A glutamate on one helix of the target, an integrase from Paracoccaceae, sits among hydrogen bonds from the starting nanobody's CDR1. Beside it lies a hydrophobic patch, and CDR2 and CDR3 reach along a second helical stretch.

Target sequence: MTKLNDSQLRKLKPTEKTQKIGDGLGLTFVLKPNGSRYWHFNYRWYGKQRTISFGTYPETSLKSARDQRTEAREFLAQKIDPSAERKNSNLAAREAEIAKVRADVHLEELNAD

Starting nanobody: EVQLVESGGGLVQAGGFLRLSCELRGSPGFFYVMAWFRQAPGKEREFVAGMTYNGNAVEFVKGRFTISRDNAKSTVYLQMSSLKPEDTAIYFCARGLARRGMGRPESRDYWGRGTQVTVSS

This is the structural model for those sequences.
Amino acid sequence: MTKLNDSQLRKLKPTEKTQKIGDGLGLTFVLKPNGSRYWHFNYRWYGKQRTISFGTYPETSLKSARDQRTEAREFLAQKIDPSAERKNSNLAAREAEIAKVRADVHLEELNAD
Amino acid sequence: EVQLVESGGGLVQAGGFLRLSCELRGSPGFFYVMAWFRQAPGKEREFVAGMTYNGNAVEFVKGRFTISRDNAKSTVYLQMSSLKPEDTAIYFCARGLARRGMGRPESRDYWGRGTQVTVSS
């Protein structure tokens, strides 16, 4: 069975129902009735089903979607939840902003003396 | 094999502009924090800017440096404007897990070789 290719994806037309086409190992191409095209990665995490969006097609190419699947599966092999890394990304940015504010305040205190 | 390849450094006059590029090879970097650090002679490597998977940016150089990414090219950029001699340093691109934070050098798992930026007065 031949896996997905870009020619097939470009030729798909919307219908009245959402179409879901798998590329294996959790990667799914989703075509909505309104013409929206998405990449979803589906996996299980301690018995719970999880889904990550890899973005829209063609902005995220088939090659890019497959590379992202590989990266997400590497995380799973290391027992790192790919969904949790999205939440950790927001926390990491917030912590860096706080560290900058604290450093700026400390510098202001030194200069005021 | 994961590799980070920086480019775009050089000599520029004060007040000038540069755009650094960092191509991530061997991984899309989709689930990692991408960051720029810099190191001036005799100083420790310091955080300059970072970008999360979902596009949140943290920039330490007061509105003069902007980080961005191009997912199609697996490339992260540092747009530098209003450059000053004190910005002279080797600029490094780095990658790391978000759960380990953004701004600490010890939390990065891959580093580029660096690109020299020299700002003359």

All structures and binding effects here come from computed models of the complex, not from measurement. Numbering is sequential along each chain, making that glutamate Glu71. Mutations are always in the binder, and each variant is made from and compared with the baseline, the best design so far.

## Variant 1: positions 30, 31, 54

Phe30→Ile and Phe31→Lys replace rings that touch target Phe54 and its neighbours, while Asn54→Trp replaces a hydrogen-bond partner of target Asn90. The set is predicted to be severely damaging. No reliable pose emerges, possibly because lysine brings a charge into the hydrophobic patch.

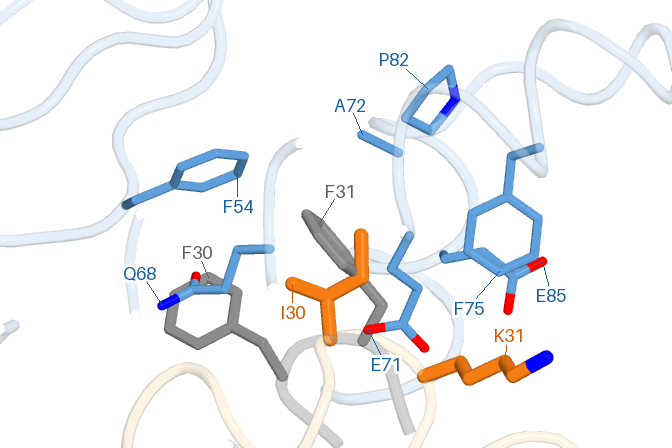
Phe31→Lys and Phe30→Ile, with old side chains gray, new ones orange, and target residues including Phe54, Glu71 and Phe75 blue. Each close-up shows one of several predicted models, with close polar atoms joined by dashes; some don't hold up in repeat predictions, and the text doesn't count them.

## Variant 2: positions 28, 31, 33

Pro28→Ser alters a contact with target Asp67, Gln68 and Glu71, Phe31→Leu shrinks the residue in the hydrophobic patch, and Val33→His changes one with no stable contact. The variant comes out far behind in the prediction. The nanobody cannot be placed with confidence, leaving no contacts to explain why.

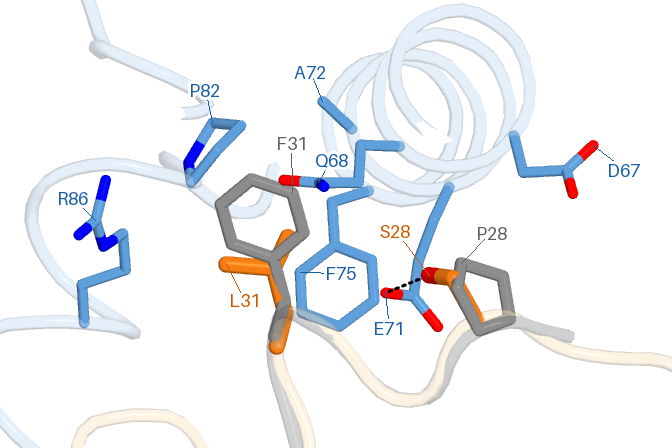
Phe31→Leu and Pro28→Ser near target Asp67, Glu71 and Phe75.

## Variant 3: positions 31, 33, 103

Phe31→Leu and Val33→His recur, now with Gly103→Val at a CDR3 position lacking steady contact. This variant is predicted to bind worse. His33 hydrogen-bonds to target Ser89 and Val103 meets target Ala96, but Leu31 lacks the ring's reach to target Ile52, Phe54 and Pro82. Binder Ser27 and Asn54 also lose their hydrogen bonds, so the losses may outweigh the gains.

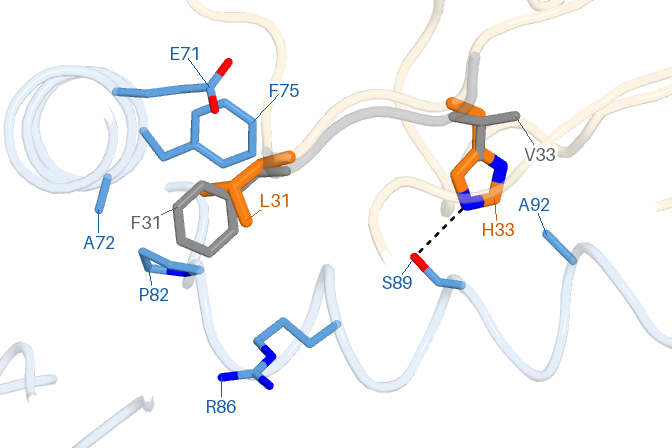
Phe31→Leu and Val33→His with target Glu71, Phe75 and Ser89.

## Variant 4: positions 30, 31, 53

Phe30→Tyr adds a hydroxyl to the ring against target Phe54 and Gln68. Phe31→Leu accompanies it in the patch, and Tyr53→Val shortens a residue that only grazes target Ser53, Arg86 and Ser89. The combination is predicted to be advantageous and becomes the baseline.

Tyr30 hydrogen-bonds to target Ser64, and Leu31 rests on target Glu71, Ala72 and Phe75. Backbone hydrogen bonds now join Val53 to target Ser89 and binder Arg99 to target Glu85. Since Leu31 also appears in losing variants, its value may depend on its companions.

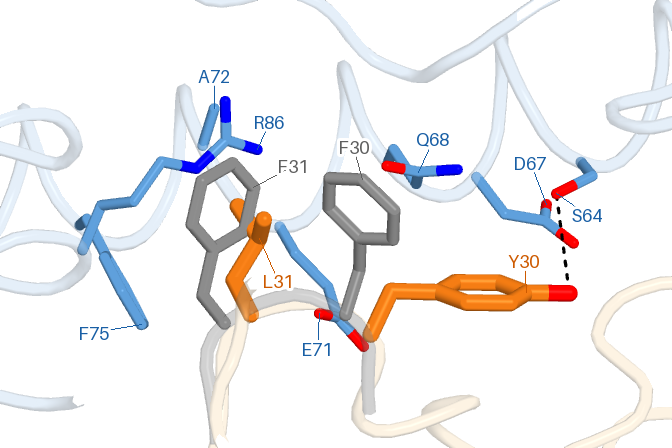
Phe31→Leu and Phe30→Tyr beside target Ser64, Gln68, Glu71 and Phe75.

## Variant 5: positions 27, 32, 97

Ser27→Gly removes a hydroxyl bonded to target Glu71, Tyr32→His changes a ring on target Glu71 and Phe75, and Leu97→Ser replaces a contact with target Phe75 and Ile80. Predicted binding is much worse. His32 hydrogen-bonds to Glu71, but Gly27 disengages, Ser97 leaves the hydrophobic pair, and CDR3 loses much of its hold on target Glu85. Lost nonpolar packing plausibly loosens that loop.

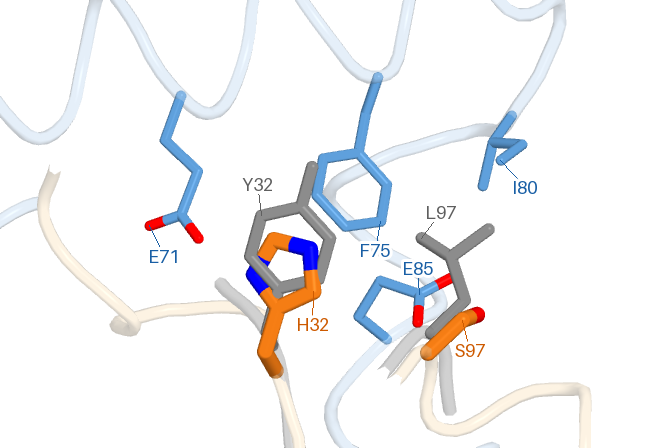
Tyr32→His and Leu97→Ser with target Glu71, Phe75, Ile80 and Glu85.

## Variant 6: positions 30, 98, 99

Tyr30→Leu removes the ring bonded to target Ser64, while Ala98→Asn and Arg99→Thr alter residues lying against target Glu85 and Asn88. The prediction puts this variant far behind. It has no dependable pose, perhaps because CDR1 and CDR3 are disturbed together.

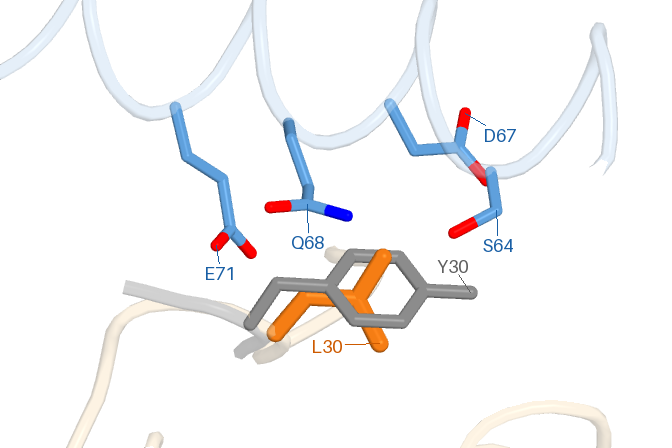
Tyr30→Leu beside target Ser64, Asp67, Gln68 and Glu71.

## Variant 7: positions 31, 32, 98

Leu31→Glu and Tyr32→Leu change residues covering target Glu71 and Phe75, and Ala98→Glu changes one against target Glu85. Together they are predicted to be highly damaging. The model finds no convincing placement, and repulsion between the new carboxylates and the target's glutamates is a likely contributor.

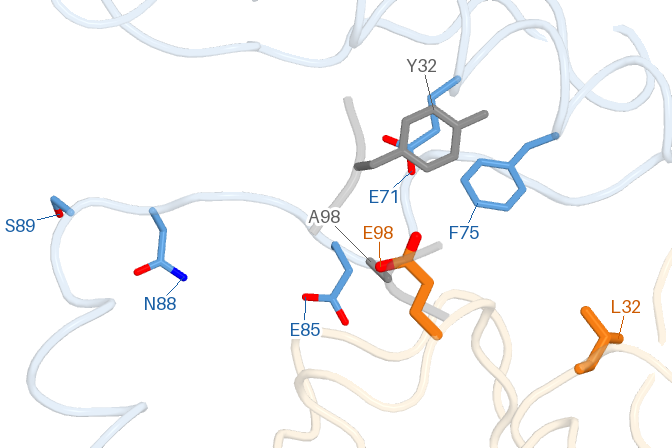
Ala98→Glu and Tyr32→Leu near target Glu71, Phe75 and Glu85.

## Variant 8: positions 30, 57, 99

Tyr30→Thr shortens the residue along target Ser64, Asp67 and Gln68, Ala57→Ile enlarges one brushing target Glu97, and Arg99→Tyr replaces a contact with target Ile80, Glu85 and Asn88. The variant is predicted to bind far worse. Its pose is uncertain, though a rigid ring may fit poorly where flexible arginine lies.

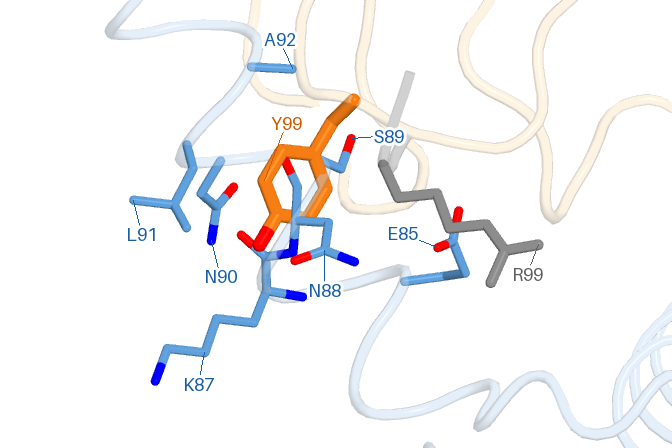
Arg99→Tyr, overlaid on the baseline pose, with target Glu85, Asn88 and Ser89.

## Variant 9: positions 30, 52, 57

Tyr30→Asp replaces the ring touching target Asp67, Thr52→Met lengthens a residue on target Ser89, and Ala57→Ile recurs near target Glu97. This set also falls far behind in the prediction. No trustworthy pose results; aspartate may be repelled by target Asp67 and Glu71.

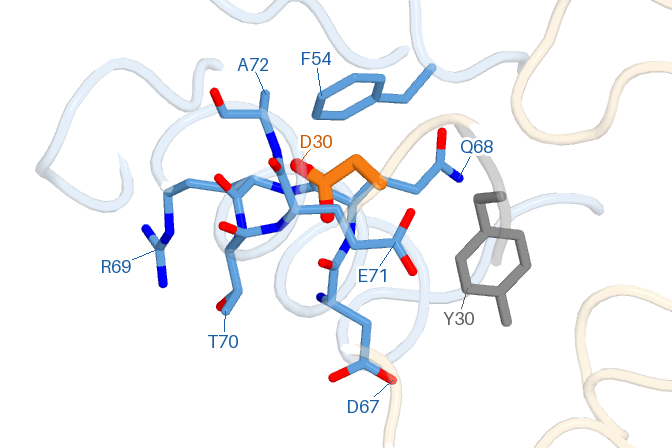
Tyr30→Asp, overlaid on the baseline pose, among target Asp67, Gln68 and Glu71.

## Variant 10: positions 28, 56, 103

Pro28→Ser changes a residue resting on target Asp67, Asn56→Gly removes a marginal contact with target Asn90, and Gly103→Val adds a side chain where there is no steady contact. The variant comes out ahead in the prediction, and all three mutations join the baseline.

Ser28 keeps the Asp67 contact and bonds to target Glu71 through both backbone and side chain, offering donors that proline lacks. Val103 and binder Val58 settle on target Ala96. Either gain could matter, and neither is isolated.

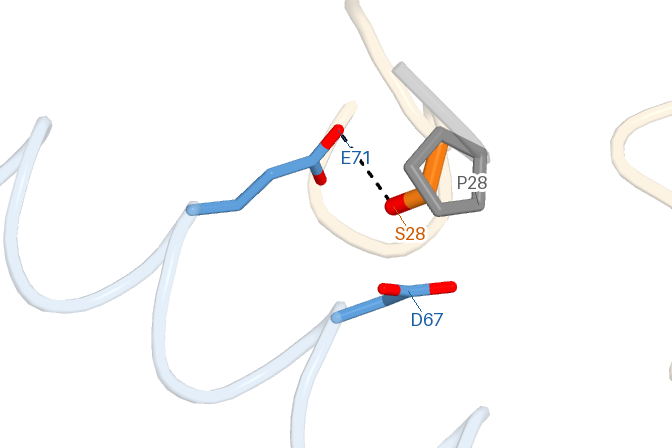
Pro28→Ser beside target Asp67 and Glu71.

## Variant 11: positions 28, 30, 58

Ser28→Asp and Tyr30→Lys put charges at positions bonded to target Glu71, and Val58→Asn changes a contact with target Ala93, Ala96 and Glu97. The predicted damage is large. With no credible pose, the cause is conjecture, but Asp28 would face an acidic surface and Asn58 would suit the alanines poorly.

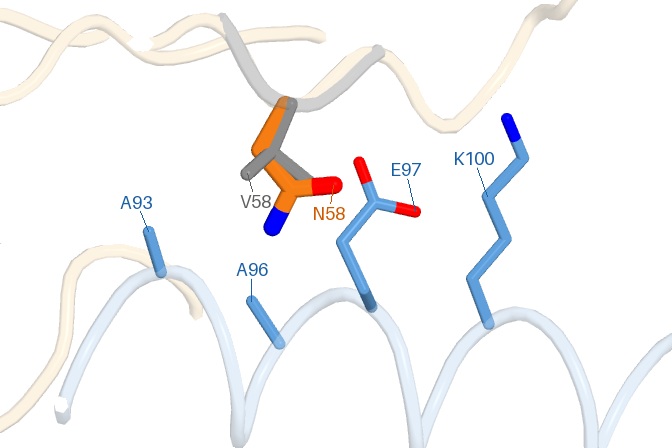
Val58→Asn, overlaid on the baseline pose, with target Ala93, Ala96, Glu97 and Lys100.

## Variant 12: positions 27, 31, 103

Ser27→Thr modifies a partner of target Glu71, Leu31→Phe restores the ring by target Ala72 and Phe75, and Val103→Ala trims the contact with target Ala96. The result is predicted to bind worse. Thr27 keeps its hydrogen bond and Phe31 reaches target Phe54 and Pro82, but packing fades at target Ala96 and Asp67. Filling the patch more fully apparently does not compensate.

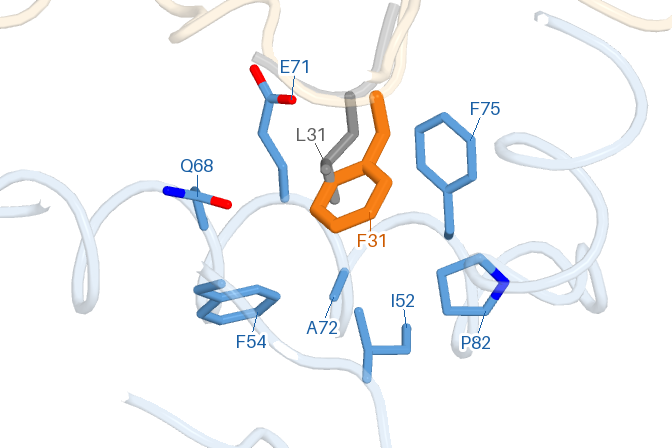
Leu31→Phe among target Phe54, Ala72, Phe75 and Pro82.

## Variant 13: positions 31, 58, 98

Leu31→Tyr, Val58→Arg and Ala98→Thr enlarge residues that touch target Phe75, Ala96 and Asn88, respectively. They are predicted to be strongly damaging. The complex has no well-defined arrangement, which may reflect crowding by larger, more polar side chains.

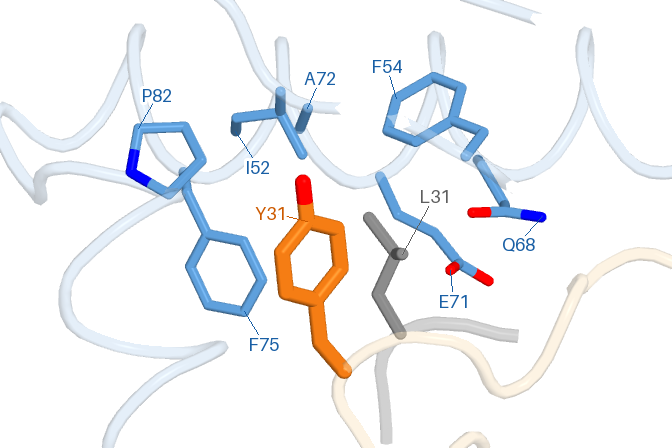
Leu31→Tyr with target Ile52, Phe54, Ala72 and Phe75.

## Variant 14: positions 32, 33, 52

Tyr32→Leu removes the ring on target Glu71 and Phe75, Val33→Ile extends a residue skimming target Ser89, and Thr52→Tyr enlarges one packed against that serine. Modelled binding is far worse. No pose is secure; there may be too little room beside Ser89 for the added bulk.

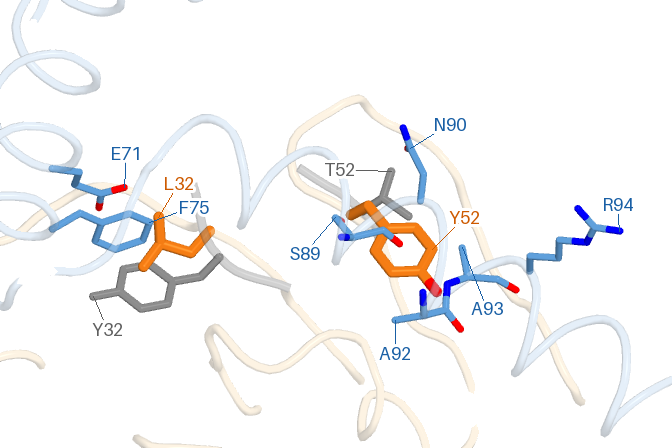
Thr52→Tyr and Tyr32→Leu, overlaid on the baseline pose, with target Glu71, Phe75 and Ser89.

## Variant 15: positions 30, 31, 53

Tyr30→Phe, Leu31→Phe and Val53→Tyr restore starting residues at positions now touching target Ser64, Phe75 and Ser89, respectively. The variant comes out far behind in the prediction. The pose shifts: both phenylalanines reach target Arg86, Tyr53 bonds to target Gln68, and binder residues 29 to 31 lose their backbone bonds to target Glu71. The baseline trio seems, as a group, to keep CDR1 aligned on the glutamate.

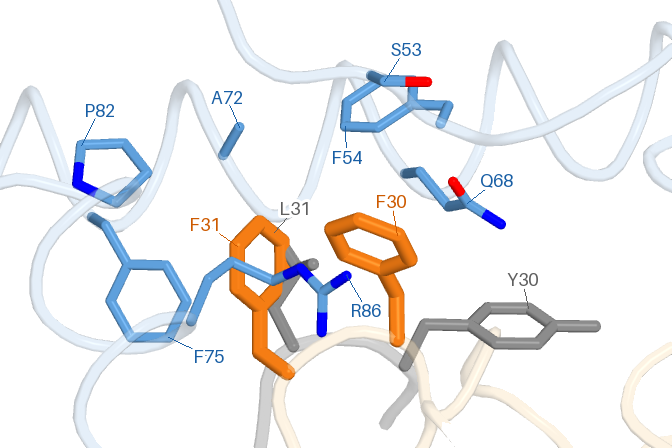
Leu31→Phe and Tyr30→Phe near target Phe54, Gln68, Phe75 and Arg86.

## Variant 16: positions 27, 97, 101

Ser27→Ala removes a hydroxyl bonded to target Glu71, Leu97→Tyr enlarges the residue on target Phe75, Ile80 and Glu85, and Gly101→Ser alters one just reaching target Ala92. This design is predicted to bind much worse. Tyr97 bonds to target Gln78 and binder Lys62 forms a salt bridge with target Glu97, while Ser101 makes no lasting contact. Losing the bonds from position 27 to Glu71 and binder Arg99 to Glu85 may cost more.

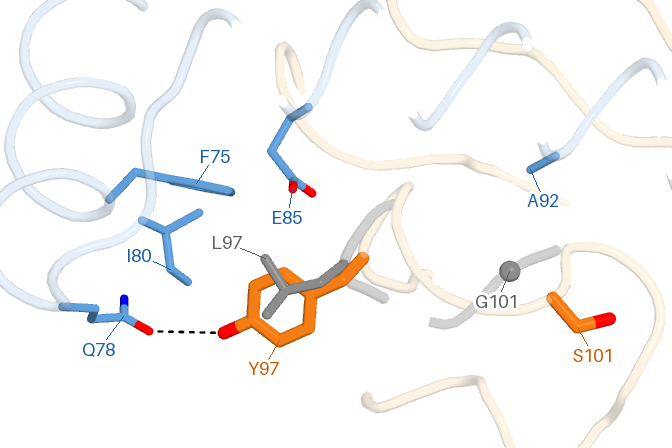
Leu97→Tyr and Gly101→Ser with target Phe75, Gln78, Ile80 and Ala92.

## Variant 17: positions 28, 32, 99

Ser28→Phe replaces a hydroxyl bonded to target Glu71, Tyr32→Arg replaces a ring on target Phe75, and Arg99→Lys keeps the charge beside target Glu85. The mutations are predicted to be very damaging. The model settles on no clear pose, suggesting that positive charge near Glu71 cannot make up for the altered fit.

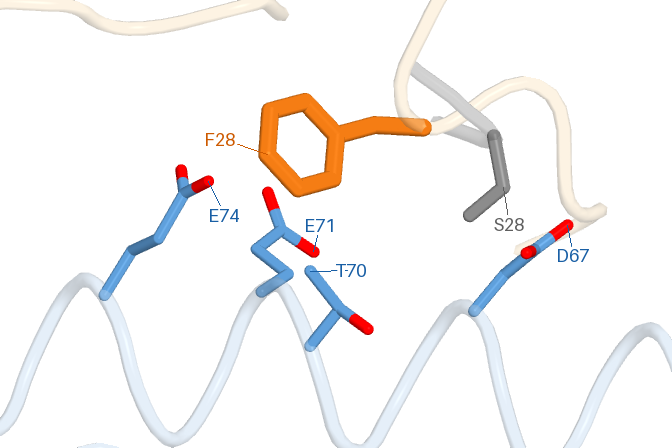
Ser28→Phe near target Asp67, Thr70, Glu71 and Glu74.

## Variant 18: positions 32, 97, 98

Tyr32→Phe and Leu97→Ala trim residues touching target Phe75, while Ala98→Glu adds a charge where the backbone bonds to target Glu85. The variant trails far behind in the prediction. Its placement is unreliable, plausibly through lost hydrophobic packing and repulsion from Glu85.

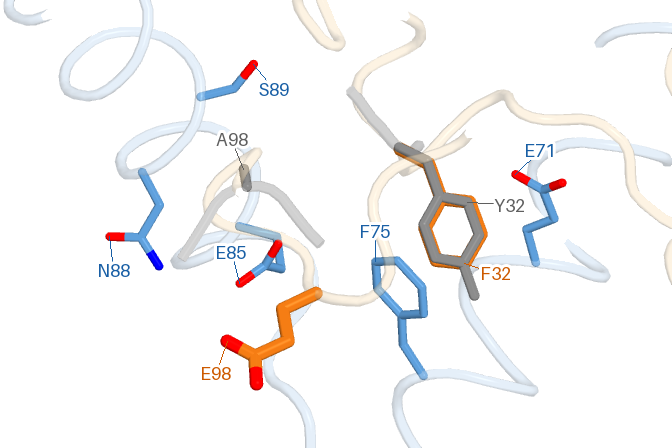
Ala98→Glu and Tyr32→Phe, overlaid on the baseline pose, with target Phe75, Glu85 and Asn88.

## The resulting design

Variant 10 is the best overall and is predicted to bind far better than the start, with moderate confidence in its modelled interface. It carries Pro28→Ser, Phe30→Tyr, Phe31→Leu, Tyr53→Val, Asn56→Gly and Gly103→Val.

Final sequence: EVQLVESGGGLVQAGGFLRLSCELRGSSGYLYVMAWFRQAPGKEREFVAGMTVNGGAVEFVKGRFTISRDNAKSTVYLQMSSLKPEDTAIYFCARGLARRGMVRPESRDYWGRGTQVTVSS

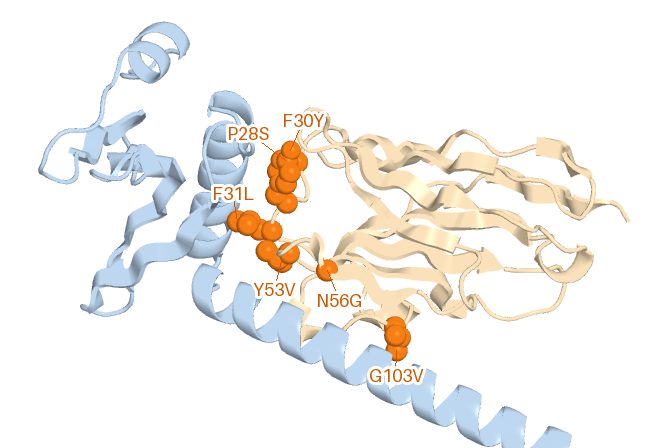
The whole final complex, with the target pale blue, the binder pale orange and side chains that differ from the start as orange spheres.

## What this target wants

Mutations always come in groups here, so single-position preferences are inferences. The predictions favor a CDR1 that surrounds target Glu71 with hydrogen bonds, from small hydroxyl side chains at 27 and 28 and the backbone of 28 to 31. They favor tyrosine at 30 along target Ser64 and Gln68, paired with leucine at 31. Binder Tyr32 and Leu97 complete the cover over target Phe75.

Along the second helical stretch, they favor a small Ala98 and a long Arg99, with backbone bonds to target Glu85. Compact residues at 52 and 53 suit target Ser89, binder Asn54 supplies an amide for target Asn90, and valines at 58 and 103 match the nonpolar surface at target Ala96.

The predictions disfavor sets that put acids near target Asp67, Glu71 or Glu85, charge at 30 or 31, bulk at 52 or 98, a polar residue at 58, or a small one at 97. Preserving the hydrogen bonds to Glu71 and Glu85 appears more valuable than adding contacts elsewhere.